# Mutations in a nanobody modelled against a Novosphingobium PqqD family protein

## The starting design

The starting design was a nanobody (VHH) of 124 residues, modelled against a PqqD family protein from Novosphingobium. All structures and changes in binding described here were computed, and none was measured.

Target sequence: MTPPLTGPISKRHDSFVETAIDDETVMMSLQSGDFFSLRGSAAAIWELLDGTRDRAAICAQLALEHTAQPDDIARDVDAFLNDLVSAGLIAAG

Starting nanobody sequence: QVQLQESGGGLVQAGGSLRLSCAASGRTSSIASMGWFRQAPGKEREFVATVIIRYDFTVYADFVKGRFTLSRDNAKNMVYLQMNSLKPEDTAVYYCGAGESREDFYSESTVDYWGQGTQVTVSS

Folding the sequences together gives this model.
Amino acid sequence: MTPPLTGPISKRHDSFVETAIDDETVMMSLQSGDFFSLRGSAAAIWELLDGTRDRAAICAQLALEHTAQPDDIARDVDAFLNDLVSAGLIAAG
Amino acid sequence: QVQLQESGGGLVQAGGSLRLSCAASGRTSSIASMGWFRQAPGKEREFVATVIIRYDFTVYADFVKGRFTLSRDNAKNMVYLQMNSLKPEDTAVYYCGAGESREDFYSESTVDYWGQGTQVTVSS
Repeated sequence: MTPPLTGPISKRHDSFVETAIDDETVMMSLQSGDFFSLRGSAAAIWELLDGTRDRAAICAQLALEHTAQPDDIARDVDAFLNDLVSAGLIAAG
Repeated sequence: QVQLQESGGGLVQAGGSLRLSCAASGRTSSIASMGWFRQAPGKEREFVATVIIRYDFTVYADFVKGRFTLSRDNAKNMVYLQMNSLKPEDTAVYYCGAGESREDFYSESTVDYWGQGTQVTVSS
């Protein structure tokens, strides 16, 4: 069971390296050696994980920047944040 | 319910390139992820690359080391694997896999649909 993320969400910078090229962010986990490519919604969410926004603030900011429905935004944010927790790339608090 | 068809395999010299394609048909709206696994003779099938379709997040296995790129055509429910700088160690049957679950996209146990596989042979 995955514990819920509460509080401001930040990147675990010691756990990965990243580079951005055009509309893509490429990352490598220092734990697993796996690579990640973020485009579209994943890239947009990733850019907001700066230690100052909790889940609700992330969703609110995306709603200002996109025409997607609030429920769709929340679903995508929740799902992607869970993937990032599972990969050891983010923390809350 | 979902059918997957791979194409693009073949024989290529080391250092060469090959592009694999996978077409999904049937109830494709239920697909949450699509990707590639491979199986060399005498080995277990291993993860290569998978994209989570809804928010465009792709994961690659560590041995890929930037040599392969997974891409997709949303309108056609197609995924592609562009394979560059191929090595003899990349010789395997490559399988397209699709999952309806969002759990553990790295494991073949979460793959709900498999293609028949396409052979890739890299000669030295």

Residues are numbered sequentially along each chain, not by an antibody scheme. The nanobody's CDR2 and adjoining framework lay along a target strand and the loop after it. Nanobody Asp56, Thr58 and Tyr60 formed backbone hydrogen bonds with target Arg39, Ser37 and Phe35, respectively, while Val59 rested on target Phe36 and Asp62 on target Gly33.

Nanobody Tyr55 and Phe57 reached toward the target's helices, both contacting its Phe80 and Asp83. Nearby, Arg54 formed a salt bridge with target Asp76, and Arg102 of CDR3 lay against target Ala79. Each round mutated the baseline, meaning the best design up to that point.

## Round 1: p.Arg54Lys and p.Tyr106Trp

Besides pairing with target Asp76, nanobody Arg54 lay against the like-charged target Arg75. Tyr106, in CDR3, only grazed target Phe36 and Ala87. With lysine and tryptophan in their places, predicted affinity was much lower, and the starting design remained the baseline.

Lys54 kept the salt bridge, Trp106 settled against target Ser86 and Ala87, and nanobody Phe57 gained contact with target Leu84. These contacts did not explain the loss, and neither mutation could be singled out.

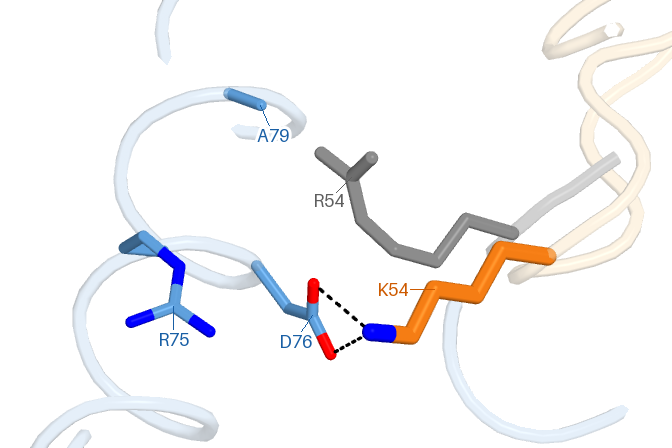
The p.Arg54Lys site near target Arg75, Asp76 and Ala79, with the old side chain in gray, the new one in orange and target residues in blue. The close-ups each come from a single predicted structure, whose polar contacts are dashed; the text follows the consensus of the predictions, so the two can differ.

## Round 2: p.Arg54Glu and p.Phe57Leu

This round reversed the charge of nanobody Arg54, the partner of target Asp76, and shrank Phe57, which packed against target Phe36, Leu38, Phe80 and Asp83. The pair was predicted to be strongly deleterious and was not kept.

The variant could not be placed reliably on the target. Glutamate might have been repelled by Asp76, and leucine might have underfilled a largely hydrophobic patch, but the two effects were not separable.

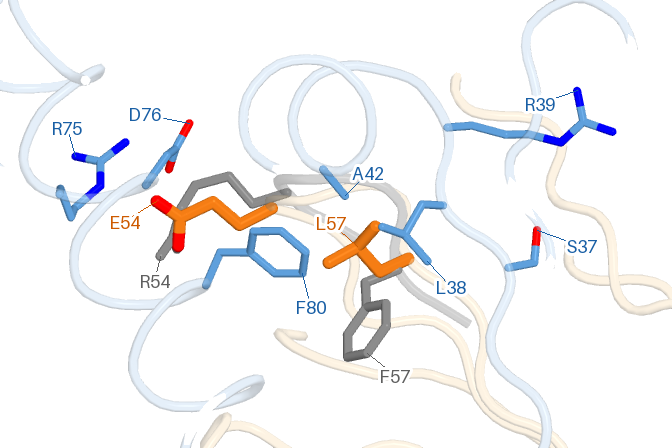
The p.Arg54Glu and p.Phe57Leu variant laid onto the earlier pose, near target Leu38, Arg75, Asp76 and Phe80.

## Round 3: p.Asp104Gly

Asp104, in the nanobody's CDR3, had no consistent contact with the target. Replacing it with glycine gave higher predicted affinity, and the variant became the baseline.

Gly104 made no consistent contact either, so the benefit was probably indirect. Glycine permits backbone angles that other residues disfavor, and the mutation also removed a negative charge from a loop facing an acidic helix.

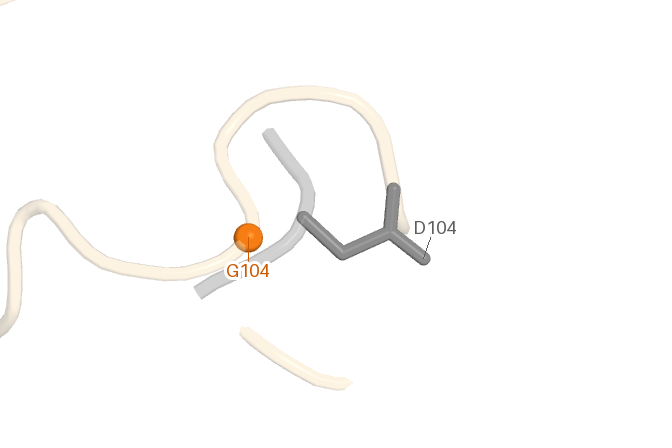
The p.Asp104Gly site, with no target residue close enough to be drawn.

## Round 4: p.Arg102Pro and p.Tyr106Arg

In this baseline, nanobody Arg102 only brushed target Arg75 and Ala79, and Tyr106 had no steady partner. The two mutations together were predicted to be beneficial, and both were carried forward with Gly104.

Pro102 packed against target Ala79, while Arg106 lay against target Asp34 and formed a salt bridge with it. In effect, a positive charge had moved from beside a target arginine to beside an aspartate. That exchange, or stiffening of the loop by proline, could have accounted for the gain, although neither mutation was tested alone.

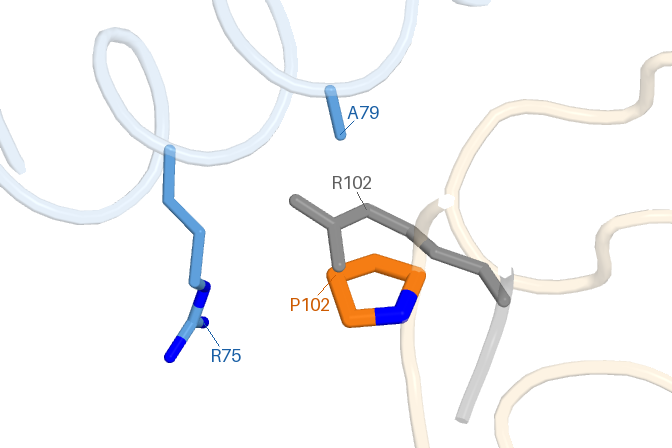
The p.Arg102Pro site beside target Arg75 and Ala79.

## Round 5: p.Arg54Pro

Nanobody Arg54 still bridged to target Asp76 while sitting close to target Arg75. Its replacement by proline was predicted to be neutral, so the baseline was unchanged.

Pro54 made only marginal contact with target Ser41 and Asp76, and nanobody Phe105 gained packing against target Ala87. The salt bridge thus appeared dispensable, perhaps because repulsion from Arg75 had offset its value.

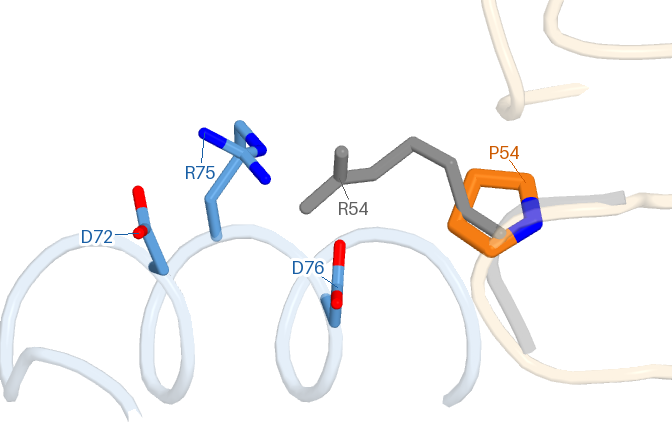
The p.Arg54Pro site near target Asp72, Arg75 and Asp76.

## Round 6: p.Phe57Val and p.Phe105Val

Two nanobody phenylalanines became valines: Phe57, which contacted target Phe36, Leu38 and Phe80, and Phe105, which rested on target Asp83. Predicted affinity fell sharply, and the variant was discarded.

No dependable binding pose emerged. Valine is hydrophobic but much shorter than phenylalanine, so it may have failed to reach the target at either or both positions.

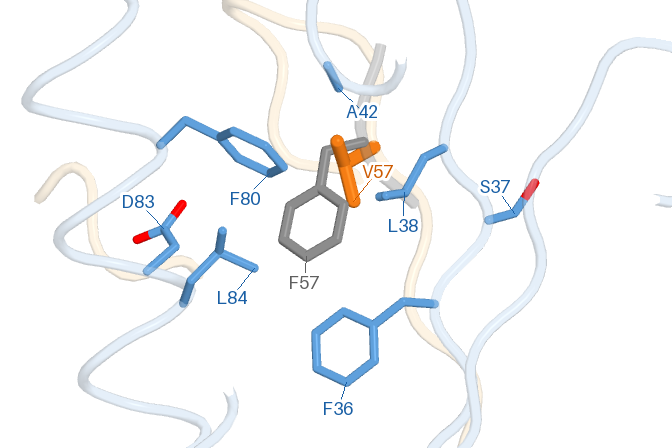
The p.Phe57Val site among target Phe36, Leu38, Phe80 and Leu84.

## Round 7: p.Phe57His

Here nanobody Phe57 alone was replaced, putting histidine against target Phe36, Leu38 and Phe80. This single mutation was predicted to be strongly deleterious, and Phe57 was retained.

The model again gave no trustworthy pose. Histidine keeps a flat ring but is smaller and more polar. Taken with the leucine and valine variants, which carried other mutations, this suggested that the patch needed both bulk and hydrophobicity.

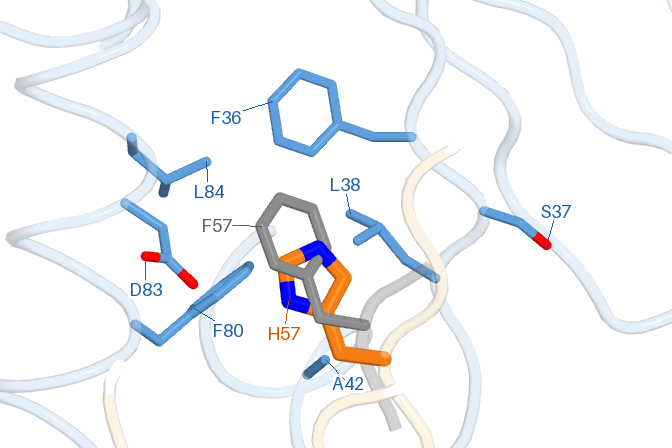
The p.Phe57His site among target Phe36, Leu38, Phe80 and Leu84.

## Round 8: p.Asp56Glu

Nanobody Asp56 lay against target Arg39, and their backbones shared a hydrogen bond. Lengthening the side chain to glutamate left predicted affinity essentially unchanged, and the baseline kept aspartate.

Glu56 preserved both interactions. An extra methylene was probably tolerated because the charge stayed the same and the hydrogen bond did not involve the side chain.

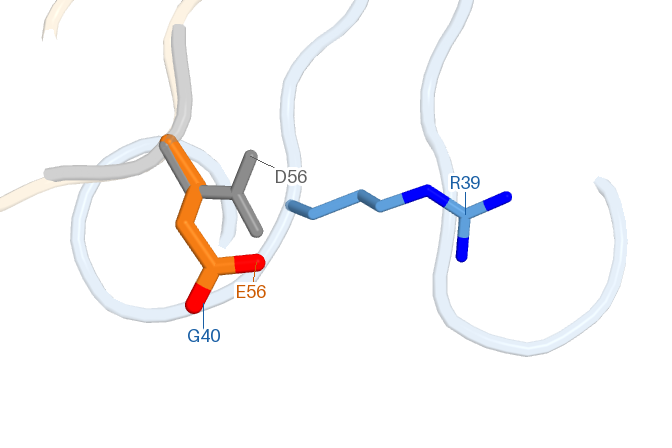
The p.Asp56Glu site beside target Arg39 and Gly40.

## Round 9: p.Pro102Val and p.Phe105Arg

In CDR3, Pro102 packed against target Ala79 and Phe105 against target Asp83. Substituting valine and arginine lowered predicted affinity, and neither mutation was adopted.

Val102 still reached Ala79, but Arg105 found no stable partner despite the acidic residue nearby. Nanobody Glu103 lost its packing against target Ala79 and Asn82, and the backbone of Gly104 lost a hydrogen bond to target Asp83 that was present in this baseline. Either mutation might have unsettled the loop.

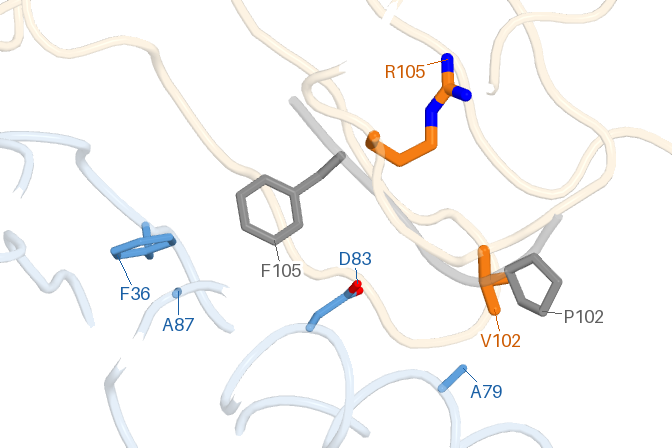
The p.Pro102Val and p.Phe105Arg sites near target Phe36, Ala79, Asp83 and Ala87.

## Round 10: p.Phe105Ala

This mutation removed only the ring of nanobody Phe105, which lay on target Asp83. Predicted affinity was far lower, and the baseline stood.

Ala105 did not steadily touch the target. Nanobody Asp62 also lost its contacts with target Gly33 and Asp34, and Pro102 left target Ala79. A new salt bridge from Arg106 to target Asp83 did not compensate. The ring probably helped to seat the wider interface, which would also fit the valine and arginine variants.

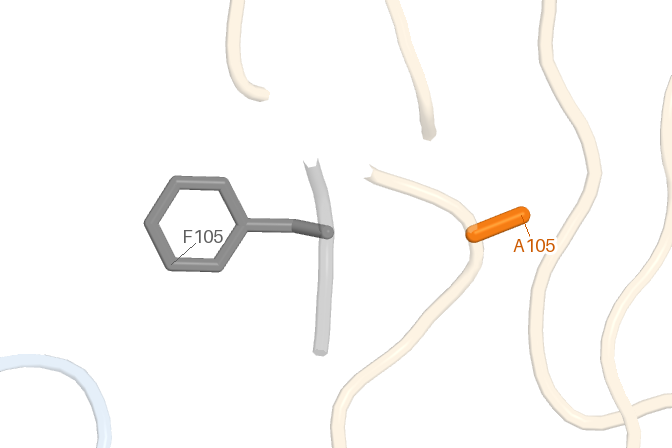
The p.Phe105Ala site, with the old nanobody laid onto the new pose and no target residue close enough to be drawn.

## Round 11: p.Arg54Lys and p.Asp56Gly

Both mutations lay in CDR2, where Arg54 paired with target Asp76 and Asp56 met target Arg39 through packing and a backbone hydrogen bond. The combination was predicted to be highly deleterious and was dropped.

Its position on the target was uncertain. Glycine would remove side-chain packing and might loosen the backbone. However, Lys54 had also been present in the unfavorable variant of round 1, so its contribution could not be excluded.

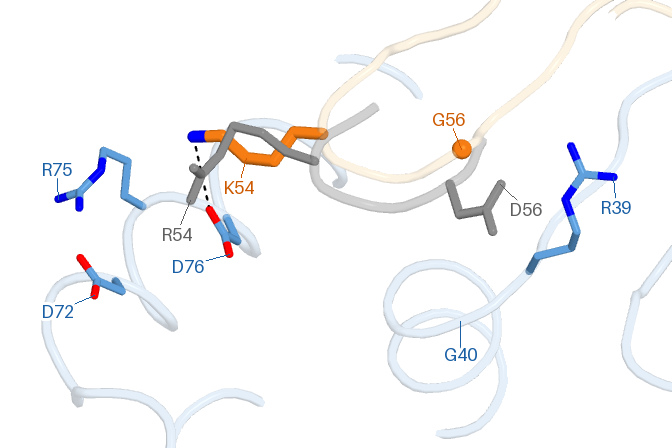
The p.Arg54Lys and p.Asp56Gly sites near target Arg39, Gly40, Arg75 and Asp76.

## Round 12: p.Ile52Ser and p.Arg54Pro

Nanobody Ile52 made only glancing contact with target Asp83, and Arg54 sat by target Arg75 and Asp76 as before. With serine and proline at these positions, predicted affinity was higher. Both joined Pro102, Gly104 and Arg106 in the baseline.

Ser52 still only grazed Asp83, Pro54 lightly touched target Ser41 and Asp76, and Pro102 lost its packing against target Ala79. These contacts offered no clear explanation. Because p.Arg54Pro alone had been neutral on the same baseline, the gain pointed to Ser52, by itself or in cooperation with proline. A small polar residue may have suited the surroundings of Asp83 better than isoleucine.

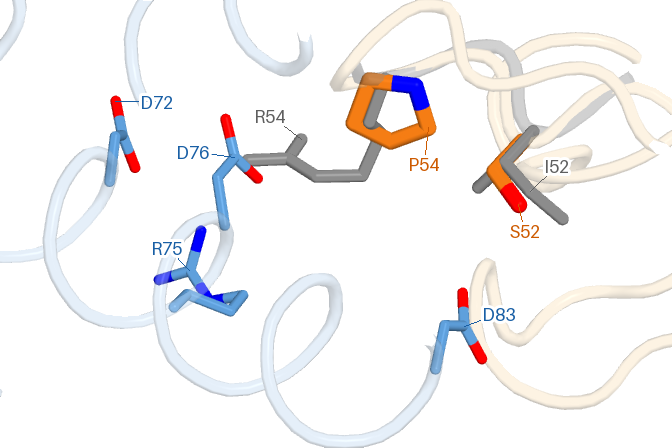
The p.Ile52Ser and p.Arg54Pro sites near target Arg75, Asp76 and Asp83.

## Round 13: p.Pro54His

Nanobody Pro54, in light contact with target Ser41 and Asp76, was replaced by histidine. The mutation was predicted to be neutral, and proline stayed.

Both His54 and nanobody Pro102 now packed against target Arg75, with no evident benefit. The similar showing of arginine, proline and histidine in single substitutions suggested that this side chain contributed little net binding in the models.

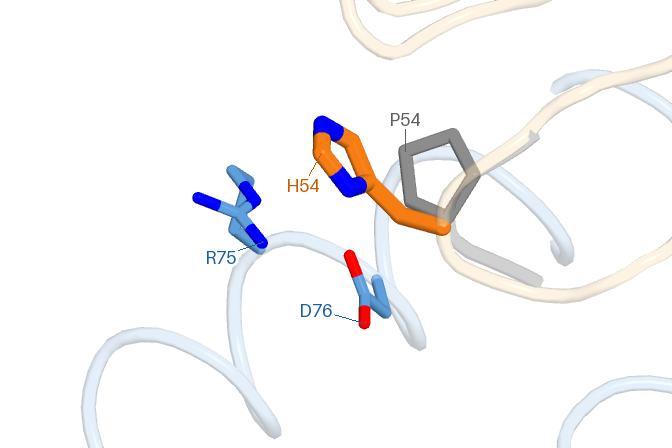
The p.Pro54His site beside target Arg75 and Asp76.

## Round 14: p.Tyr55Lys

Nanobody Tyr55 packed among target Ser41, Ala42, Asp76, Ala79 and Phe80. It also formed a hydrogen bond to target Asp83 and a backbone hydrogen bond with Ala42. Lysine produced a large drop in predicted affinity and was not kept.

The variant had no well-defined pose. Although lysine could in principle pair with either aspartate, a flexible, charged chain probably could not replace a flat ring wedged between helices.

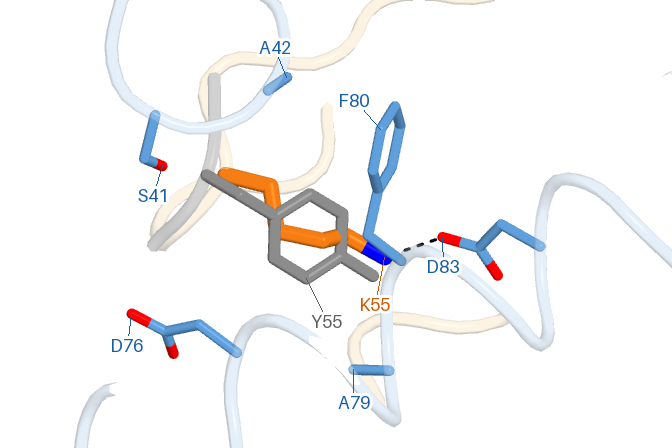
The p.Tyr55Lys site among target Ser41, Ala42, Asp76, Ala79, Phe80 and Asp83.

## Round 15: p.Ser52Tyr and p.Thr58Val

Nanobody Ser52 lay just within reach of target Asp83, and Thr58 shared a backbone hydrogen bond with target Ser37. Predicted affinity was much lower with tyrosine and valine, leaving the baseline unchanged.

No reliable complex was obtained. Tyrosine may have crowded position 52, consistent with the earlier gain on replacing isoleucine with serine. Valine could still form the backbone bond, but loss of the threonine hydroxyl might also have mattered.

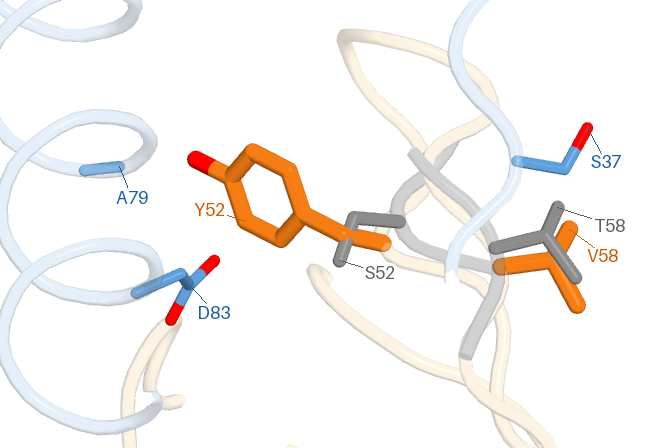
The p.Ser52Tyr and p.Thr58Val sites near target Ser37, Ala79 and Asp83.

## Round 16: p.Gly104Pro

The backbone of nanobody Gly104 formed a hydrogen bond with target Asp83. Proline at this position was predicted to be strongly deleterious, and glycine was retained.

Pro104 only skimmed Asp83, and neighboring Glu103 lost its hydrogen bond to target Asn82. Proline has no amide hydrogen to donate and restricts the backbone. Since glycine had also outperformed aspartate, the loop probably needed a conformation most accessible to glycine.

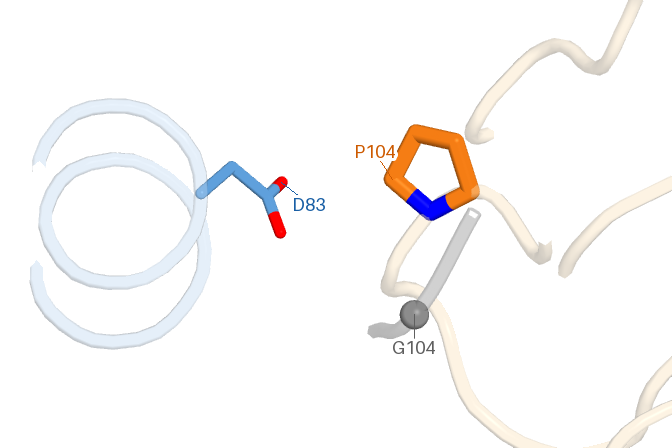
The p.Gly104Pro site beside target Asp83, with the old nanobody laid onto the new pose.

## The final design

The best design was the round 12 variant, carrying p.Ile52Ser, p.Arg54Pro, p.Arg102Pro, p.Asp104Gly and p.Tyr106Arg. Its predicted affinity was far higher than that of the starting design, and its interface was modelled with confidence.

Final nanobody sequence: QVQLQESGGGLVQAGGSLRLSCAASGRTSSIASMGWFRQAPGKEREFVATVSIPYDFTVYADFVKGRFTLSRDNAKNMVYLQMNSLKPEDTAVYYCGAGESPEGFRSESTVDYWGQGTQVTVSS

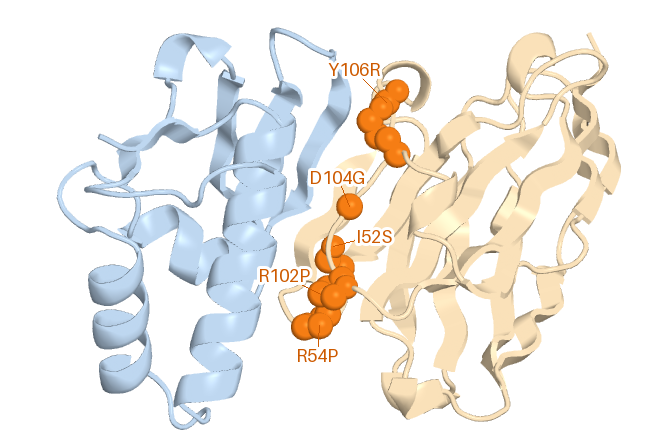
The whole final complex, with the target in pale blue, the nanobody in pale orange and side chains that differ from the start as orange spheres.

## What the predictions favored against this target

The predictions favored an aromatic core in CDR2, with Tyr55 between the target's helices and bonded to its Asp83, and Phe57 on target Phe36, Leu38 and Phe80. Beside this core, nanobody positions 56, 58 and 60 paired with the target backbone at Arg39, Ser37 and Phe35. Either acidic residue served at 56. A small serine was preferred at 52, and position 54 did not need its salt bridge.

In CDR3, the favored arrangement followed the target's helix. Glu103 met target Ala79 and Asn82, Gly104 offered its backbone to target Asp83, and Phe105 covered target Asp83 and Ala87. Arg106, introduced together with Pro102, reached target Asp34.

The predictions argued most clearly against replacing the aromatic residues at 55, 57 and 105 with smaller or more polar ones, and against proline at 104. Lysine or glutamate at 54, tyrosine at 52, glycine at 56, valine at 58 or 102 and tryptophan at 106 appeared only in unfavorable pairs, so the case against each was less certain.